# Designing a nanobody against a CapD-like protein

The target is a bacterial polysaccharide biosynthesis protein with a CapD-like domain, and the sequence used here may be just one domain of it. The site the nanobody covers consists mostly of loops, together with the end of a helix and a few strand residues.

Target sequence: MLNNRNILITGGTGSFGKKFTEFILKKYSPERIIIFSRDEYKQSEMAKVFSPSEYPVRYFLGDIRDKDRLYRAFEGIDYVVHAAALKQVPALEYNL

Starting nanobody: EVQLVESGGGLVQAGGSLRLSCVASGITIENNWMAWYRQPPGNERDWVATIGKTITNYADSVKGRFTVSRDNAKNTLYLQMNSLEPEDTATYYCWDHFNRIWGQGTLVTVSS

The two are predicted to dock like this:
């Protein structure tokens, strides 16, 4: 399902986003997980745990209202997870 | 220049064991997100196992039978395959995610 897939997680630096990222890494072999969020400090803290040099996790600093930034982040994405809106294992959106 | 070379494949009876090796040259594989894939005859490559710095992960079909490991001193990735079944017959490939490099493959044939 998520093996070899590019996954973007909006609002992914919160506690749910971090746990969901860990869940994907432990259950699947994703091509890339992109953490898209506004909070640079929270991204730097998360990167200490899920380093881009050790995990297929990348951090994009941006606001979903910034269309140019969002468009770049969506390039090549298979699934989008809206972590800020999810309380449980999320429903996945397919993004072509 | 940069290479991954698999070895250890061969013919084995069902229920048997093999250990595959993937030797890296031109790169250091320590802590890299690496994986084993296999391609059954006439089929596409299927994911088998992944090893990262602290995480190991397996496809359901091999869980409990296969173990991925890494020897950093030898710059080598291993796949220990136990309780082999005819469905495990495939060419096995080593993959380095960060360098995006495949090995040449090693053939495993499991006979009944």
């Amino acid at each position: 399902m998520l093996n070899n897939r590019n996954i973007l997680i909006t609002g992914g630096t919160g506690s749910f986003g971090k746990k969901f990222t860990e869940f994907i890494l432990k259950k699947y072999s994703p091509e890339r997980i992109i953490i898209f969020s506004r909070d640079e400090y929270k991204q730097s803290e998360m990167a200490k745990v899920f380093s881009p040099s050790e995990y297929p996790v990348r951090y994009f600093l941006g606001d979903i209202r910034d269309k140019d930034r969002l468009y770049r982040a969506f390039e090549g994405i298979d699934y989008v997870v809206h972590a800020a809106a999810l309380k449980q294992v999320p429903a996945l959106e397919y993004n072509l | 220049e940069v290479q991954l070379v698999e070895s250890g494949g061969g013919l084995v009876q069902a229920g048997g064991s093999l250990r595959l090796s993937c030797v890296a040259s031109g790169i250091t594989i320590e802590n890299n997100w690496m994986a084993w894939y296999r391609q059954p005859p006439g089929n596409e490559r299927d994911w088998v196992a992944t090893i990262g710095k602290t995480i190991t992960n397996y496809a359901d079909s091999v869980k409990g039978r296969f173990t991925v490991s890494r020897d950093n001193a030898k710059n080598t990735l291993y796949l220990q395959m136990n309780s082999l079944e005819p469905e495990d017959t495939a060419t096995y490939y080593c993959w380095d995610h960060f360098n995006r490099i495949w090995g040449q493959g090693t053939l495993v044939t499991v006979s009944s």

All structures and binding outcomes here are computer predictions, not measurements. Residues are numbered sequentially along each chain, without an antibody numbering scheme. Each candidate is made from the best design so far and compared with it.

## His97 to Asn

Q: What follows from changing the binder's His97 to Asn, in CDR3?

A: The candidate is more likely to bind, by the model. Histidine hydrogen-bonds to the backbone of target Glu31 and rests against target Glu31 and Pro56. Asparagine gives up that packing, keeps the backbone bond and adds a hydrogen bond to target Arg32. Its compact amide can both donate and accept, which probably suits this polar spot. Elsewhere, binder Tyr37 loses its hydrogen bond to target Asn4, and binder Ile55 loses contact with target Leu25 and Lys26. Asn97 is carried forward.

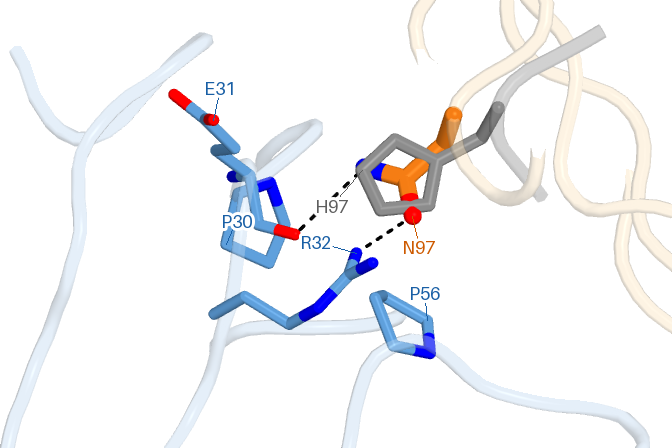
His97 to Asn, with the old side chain in gray, the new one in orange, and target Pro30, Glu31, Arg32 and Pro56 in blue. Dashes in these pictures mark polar contacts in a single prediction; some don't hold up in repeat predictions, and the text doesn't count them.

## Thr50 to Gln, Lys53 to His and Thr54 to Trp

Q: How does the binder fare with Thr50 to Gln, Lys53 to His and Thr54 to Trp, all in CDR2?

A: The combination is expected to hurt badly. Thr50 had hydrogen-bonded to target Ser29, Lys53 had formed a salt bridge with target Glu54, and Thr54 had grazed target Tyr55. The candidate cannot be placed reliably on the target. Lost charge pairing and added bulk are both plausible causes, but neither is isolated.

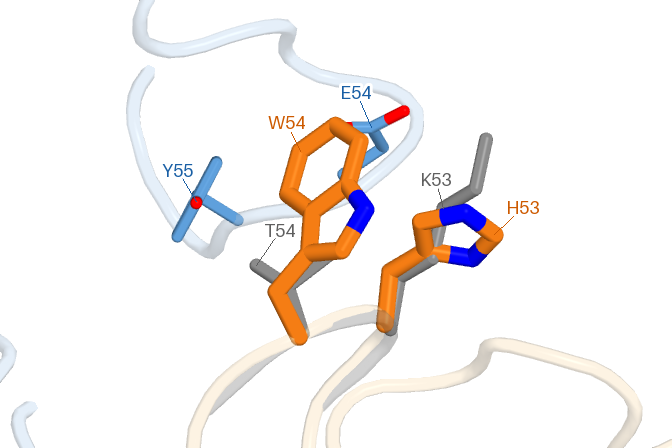
Thr54 to Trp and Lys53 to His, laid onto the earlier design's pose beside target Glu54 and Tyr55.

## Asn97 to Gly

Q: What happens when Asn97 to Gly removes a side chain from the binder's CDR3?

A: The replacement is predicted to be very harmful, and no dependable complex emerges. Glycine has no amide with which to reproduce asparagine's hydrogen bonding to target Arg32 and the Glu31 backbone. It may also make the loop too flexible.

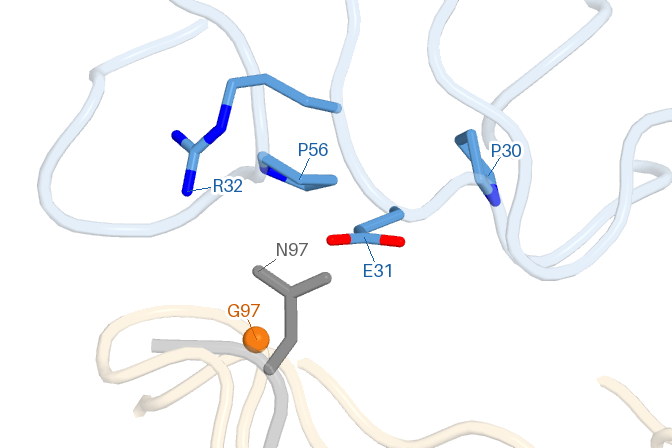
Asn97 to Gly, near target Pro30, Glu31, Arg32 and Pro56.

## Asn57 to Val

Q: What is the effect of Asn57 to Val in the binder's CDR2?

A: This candidate is far inferior by the score. Asn57 had lain against target Lys26 and hydrogen-bonded to the backbone of target Leu25 and Lys26, at the helix end. Exposed backbone there needs polar partners, a role valine's side chain cannot fill. That may be why the binder's placement becomes uncertain.

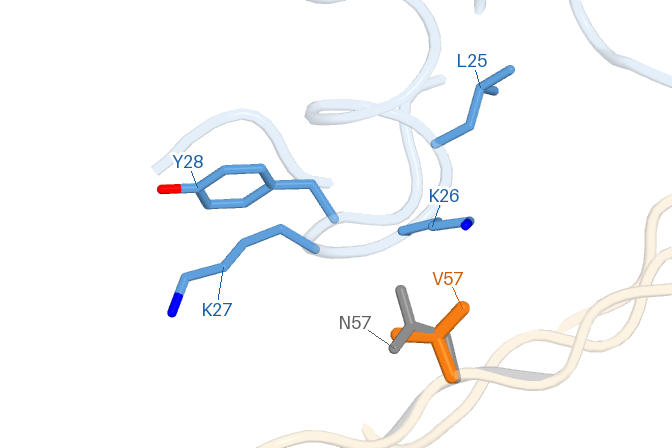
Asn57 to Val, overlaid on the earlier pose with target Leu25, Lys26, Lys27 and Tyr28.

## Asn31 to Arg

Q: How does the prediction respond to Asn31 to Arg in the binder's CDR1?

A: The replacement is predicted to be harmless, but brings no gain and is not kept. Asparagine only brushes target Ser53 and Glu54, and arginine only brushes Glu54. Despite the opposite charges, no salt bridge appears.

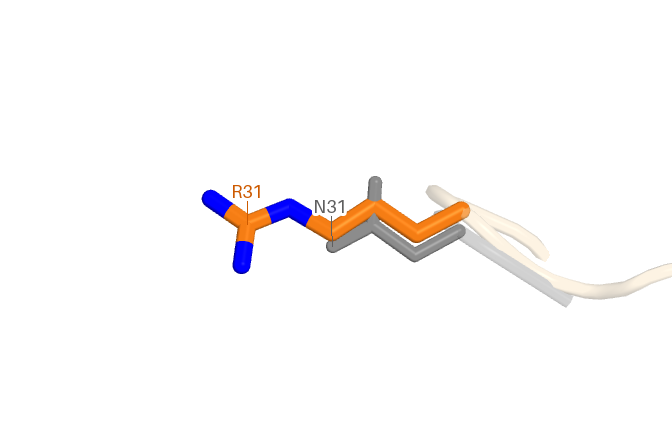
Asn31 to Arg, with no target residue close enough to be drawn.

## Asn31 to Arg, Ile55 to Thr and Phe98 to Tyr

Q: What if the binder combines Asn31 to Arg with Ile55 to Thr in CDR2 and Phe98 to Tyr in CDR3?

A: By the model, it is much less likely to bind, and its position on the target is unresolved. Ile55 had leaned on target Tyr55, and Phe98 on target Ser53, Glu54 and Tyr55. Since Arg31 alone is neutral, suspicion falls on the other replacements, each of which puts a hydroxyl on a formerly nonpolar side chain.

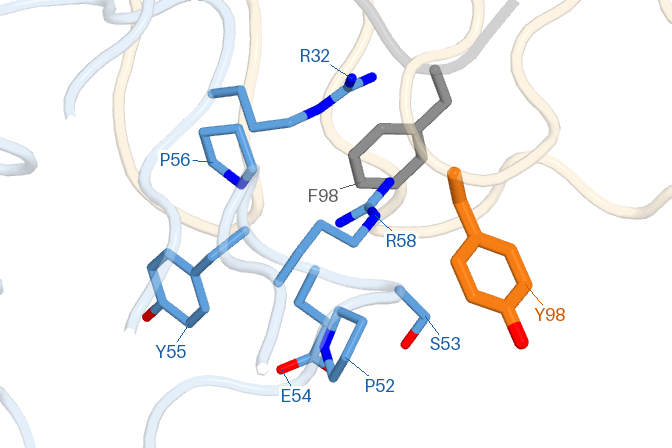
Phe98 to Tyr, beside target Arg32, Arg58 and the loop from Pro52 to Pro56.

## Trp33 to Arg, Ile55 to Met and Trp95 to Gln

Q: What comes of changing the binder's Trp33 to Arg in CDR1, Ile55 to Met in CDR2 and Trp95 to Gln in CDR3?

A: Together they are expected to hurt severely, leaving no trustworthy bound structure. Trp33 had covered target Leu25, Tyr55 and Pro56, Ile55 had also met that tyrosine, and Trp95 had scarcely reached target Asn4. Putting charged arginine on a hydrophobic patch is the likeliest problem, although the other replacements may contribute.

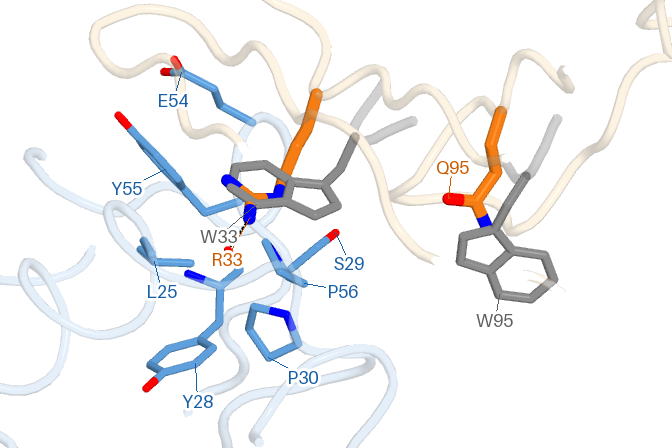
Trp33 to Arg and Trp95 to Gln, with target residues including Leu25, Tyr55 and Pro56.

## Thr50 to Ile, Trp95 to Phe and Arg100 to Lys

Q: How does a candidate with Thr50 to Ile in CDR2, plus Trp95 to Phe and Arg100 to Lys in CDR3, compare?

A: It is greatly inferior by the score and has no convincing placement. Isoleucine lacks the hydroxyl that lets Thr50 hydrogen-bond to target Ser29. Lysine keeps the charge of Arg100, but perhaps not the geometry of its salt bridge to target Glu31. Trp95, though only marginally in contact with target Asn4, might support the binder's own structure. These possibilities cannot be separated here.

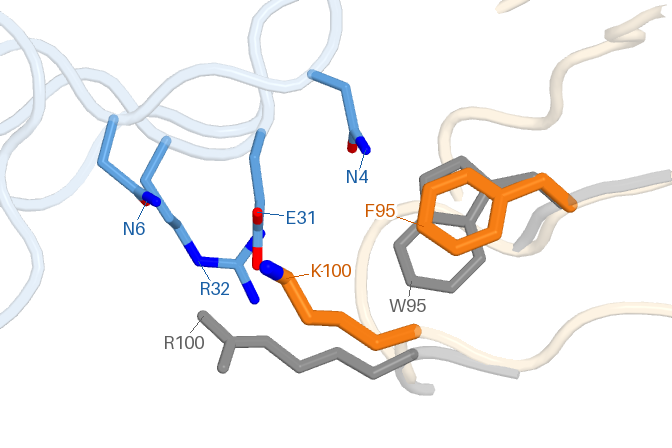
Arg100 to Lys and Trp95 to Phe, superimposed on the earlier pose near target Asn4, Asn6, Glu31 and Arg32.

## Asn97 to Trp

Q: What does Asn97 to Trp do in the binder's CDR3?

A: It makes the candidate far less likely to bind, by the model, with no clear bound arrangement. The large indole probably cannot match asparagine's hydrogen bonds to target Glu31 and Arg32. With glycine and histidine also trailing asparagine, this position appears to need a particular size and polar geometry.

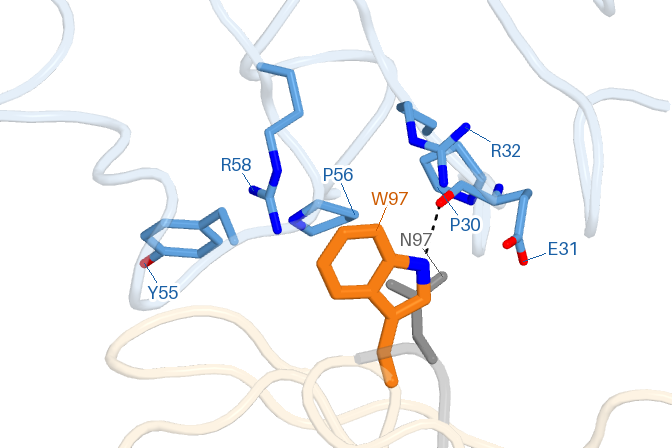
Asn97 to Trp, among target residues including Glu31, Arg32, Pro56 and Arg58.

## Ala35 to Asp

Q: What is the result of Ala35 to Asp in the binder's CDR1?

A: The replacement is predicted to be highly harmful. Alanine makes only glancing contact with target Ser29, and the candidate yields no reliable complex, so contacts explain little. Possibly the position is too enclosed for a larger, charged group.

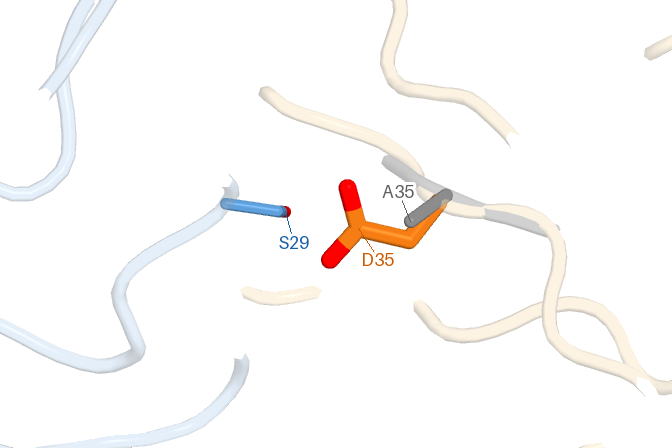
Ala35 to Asp, laid onto the earlier pose next to target Ser29.

## Ala35 to Val, Asn57 to Tyr and Arg100 to Val

Q: How do Ala35 to Val, Asn57 to Tyr and Arg100 to Val, one in each CDR, affect the binder?

A: They are expected to hurt greatly, and the model cannot settle where the binder sits. Valine at 100 cannot form a salt bridge with target Glu31, and tyrosine is unlikely to copy the bonds from Asn57 to the target backbone. Valine at 35 adds bulk near target Ser29. Any of these could be responsible.

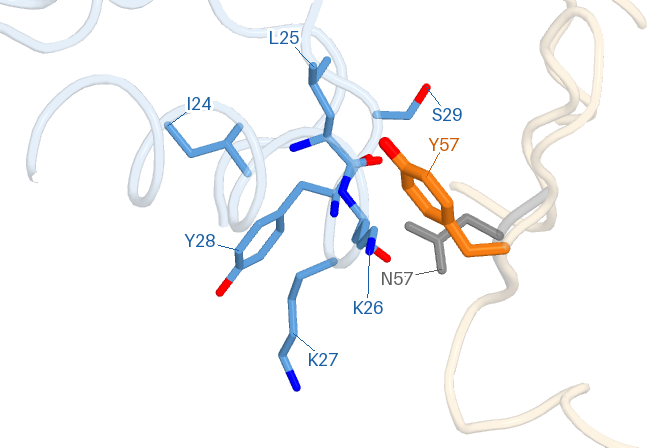
Asn57 to Tyr, overlaid on the earlier pose along target Ile24 to Ser29.

## Thr54 to Lys, Ile55 to Tyr and Phe98 to Leu

Q: What happens with Thr54 to Lys and Ile55 to Tyr in the binder's CDR2, together with Phe98 to Leu in CDR3?

A: The candidate is superior by the score, and all three replacements are carried forward. Binder Ile55 had packed only against target Tyr55. The new tyrosine keeps that contact, extends to target Leu25 and Lys26, and hydrogen-bonds to target Glu22. A ring with a polar tip seems well matched to this helix surface, though its contribution is not isolated.

Lys54, like threonine, merely skims target Tyr55, while Leu98 retains contact with target Glu54 and Tyr55 but not Ser53. Binder Asn57 gains a hydrogen bond to the backbone of target Tyr28, and binder Tyr37 stops packing against target Asn4.

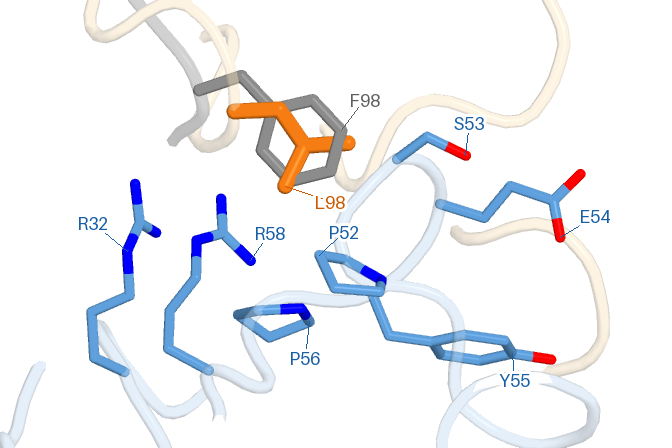
Phe98 to Leu, with target Arg32, Arg58 and the loop from Pro52 to Pro56.

## Thr56 to Val

Q: How does Thr56 to Val, in the binder's CDR2, turn out?

A: The candidate is about as likely to bind as the best design so far, by the model, and is not kept. Threonine just grazes target Lys26, and the similarly sized valine has no consistent target contact. The hydroxyl apparently contributes little.

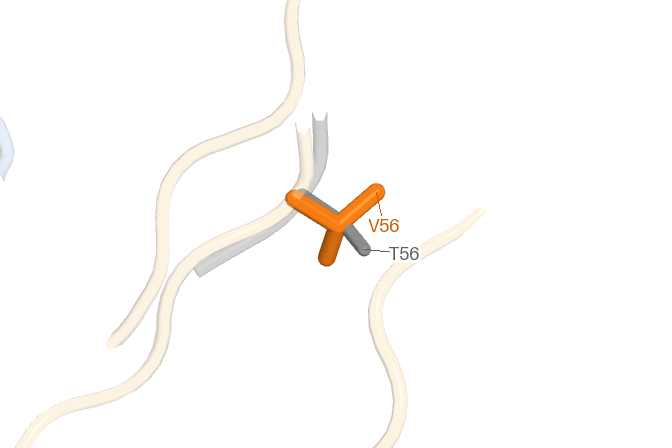
Thr56 to Val, with no target residue near enough to show.

## Asn32 to Arg

Q: What is the effect of Asn32 to Arg in the binder's CDR1?

A: It is predicted to be helpful and is carried forward. Both side chains only brush target Ser53 and Glu54, so direct contacts do not explain the gain, though longer-range attraction to that glutamate is possible. Meanwhile binder Tyr37 regains its packing against target Asn4, and binder Leu98 loses its packing against target Glu54.

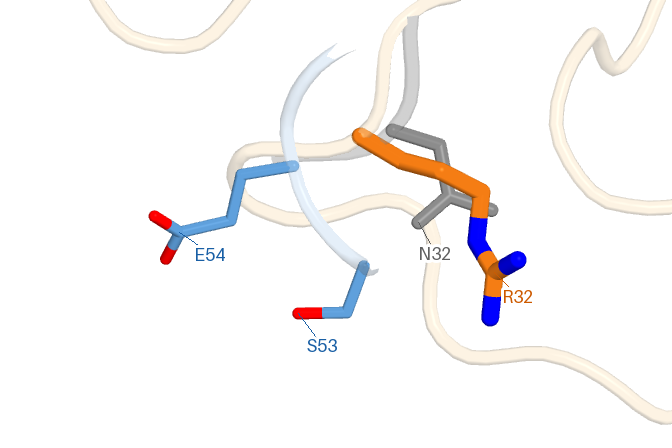
The binder's Asn32 to Arg, near target Ser53 and Glu54.

## Lys54 to Asn, Asn97 to His and Leu98 to Phe

Q: What if the binder takes Lys54 to Asn in CDR2, with Asn97 to His and Leu98 to Phe in CDR3?

A: The result is far inferior by the score. Asn54 gains a hydrogen bond to target Tyr55, which lysine had hardly touched, and Phe98 spans target Ser53, Glu54 and Tyr55 where leucine had met only Ser53. His97 keeps the backbone bond to target Glu31 and packs against Glu31 and Pro56, but loses the hydrogen bonds to target Arg32. That loss may outweigh the added contacts.

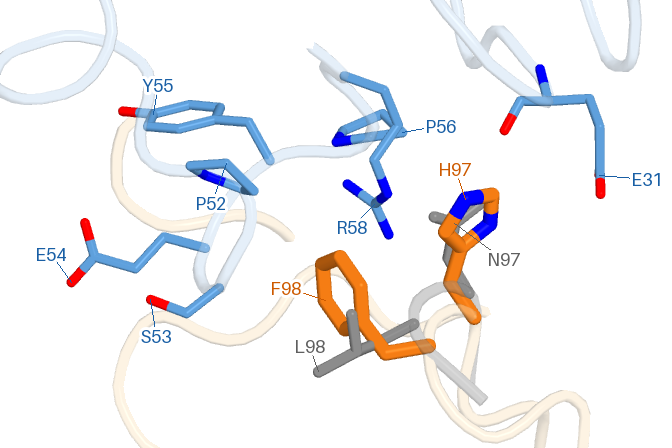
Asn97 to His and Leu98 to Phe, with target Glu31, Arg58 and Pro52 to Pro56.

## Tyr55 to Ile, Asn97 to His and Leu98 to Phe

Q: How does the binder fare when Tyr55 to Ile in CDR2 accompanies Asn97 to His and Leu98 to Phe?

A: This set is predicted to be very harmful. Ile55 still meets target Leu25 and Lys26, but loses the hydrogen bond to target Glu22 and the packing against target Tyr55. His97 and Phe98 again add packing while the bonds to target Arg32 disappear. Binder Lys53 and Asn57 gain contacts, and binder Thr50 packs against target Ser29 no longer. The CDR3 pair shared with the previous candidate is a plausible cause, but it is never tested alone.

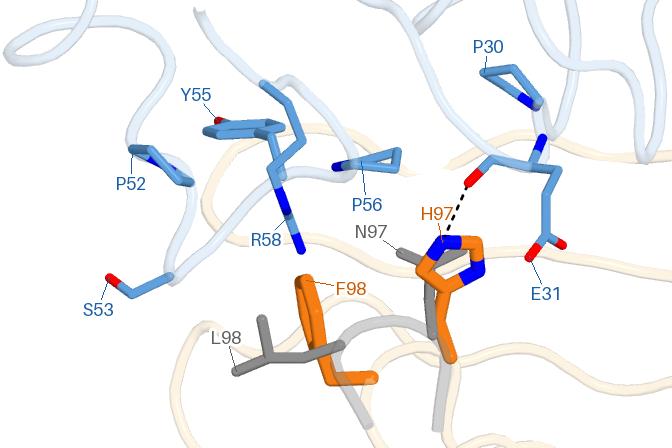
Leu98 to Phe and Asn97 to His, with target residues including Glu31, Ser53, Tyr55 and Pro56.

## Asn99 to Arg

Q: What does Asn99 to Arg do in the binder's CDR3?

A: It is expected neither to help nor to hurt, and is not kept. Neither side chain holds a steady contact with the target. Nearby, binder Asn97 trades its hydrogen bonds to target Arg32 for packing against target Pro56. Because this costs nothing noticeable, those bonds are probably not the whole reason asparagine is favored at 97.

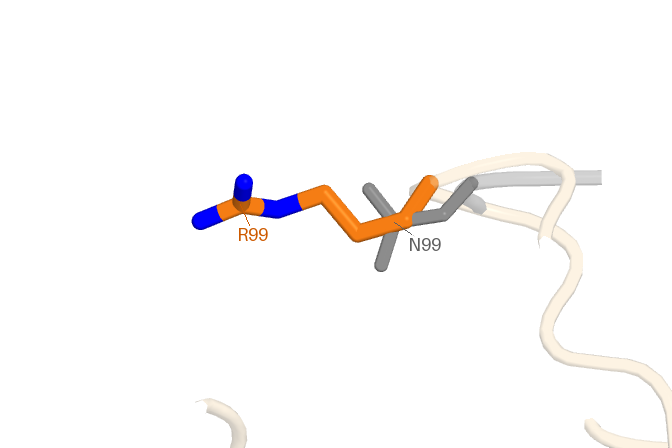
Asn99 to Arg, with no target residue within drawing distance.

## The resulting design

The best design overall carries Asn32 to Arg, Thr54 to Lys, Ile55 to Tyr, His97 to Asn and Phe98 to Leu. By the model, it is far more likely to bind than the starting nanobody, although confidence in its interface is only moderate.

Final sequence: EVQLVESGGGLVQAGGSLRLSCVASGITIENRWMAWYRQPPGNERDWVATIGKKYTNYADSVKGRFTVSRDNAKNTLYLQMNSLEPEDTATYYCWDNLNRIWGQGTLVTVSS

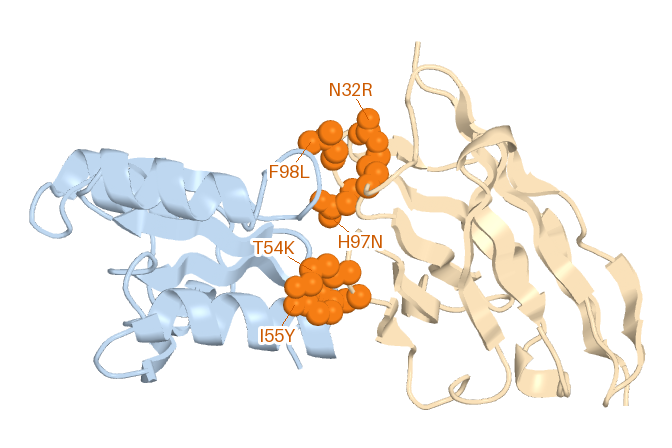
The whole final complex, with the target in pale blue, the binder in pale orange and side chains that differ from the start as orange spheres.

## What this target wants from a binder

The predictions most clearly favor compact amides at binder positions 57 and 97, both tested by single replacements. Asn57 bonds to the target backbone at the helix end, and Asn97 engages target Glu31 and Arg32. Arginine at binder position 32 is also favored on its own, for less obvious reasons.

Combined replacements suggest a preference for binder Trp33 and Tyr55 over the hydrophobic patch around target Leu25 and Tyr55, with the binder's tyrosine also reaching target Glu22. They are likewise consistent with keeping a small hydroxyl side chain at 50 for target Ser29, Lys53 for target Glu54, Arg100 for target Glu31, and Leu98 against target Ser53. The binder's framework residues Tyr37 and Trp47 cover target Asn3, Asn4 and Ser29, but are untested.

The predictions disfavor valine at binder position 57, aspartate at 35, and glycine, tryptophan or histidine at 97, while the replacements tried alone at 31, 56 and 99 make little difference. Overall they favor side chains matched in size and polarity to their patch of the target, and extra contact alone does not ensure better predicted binding.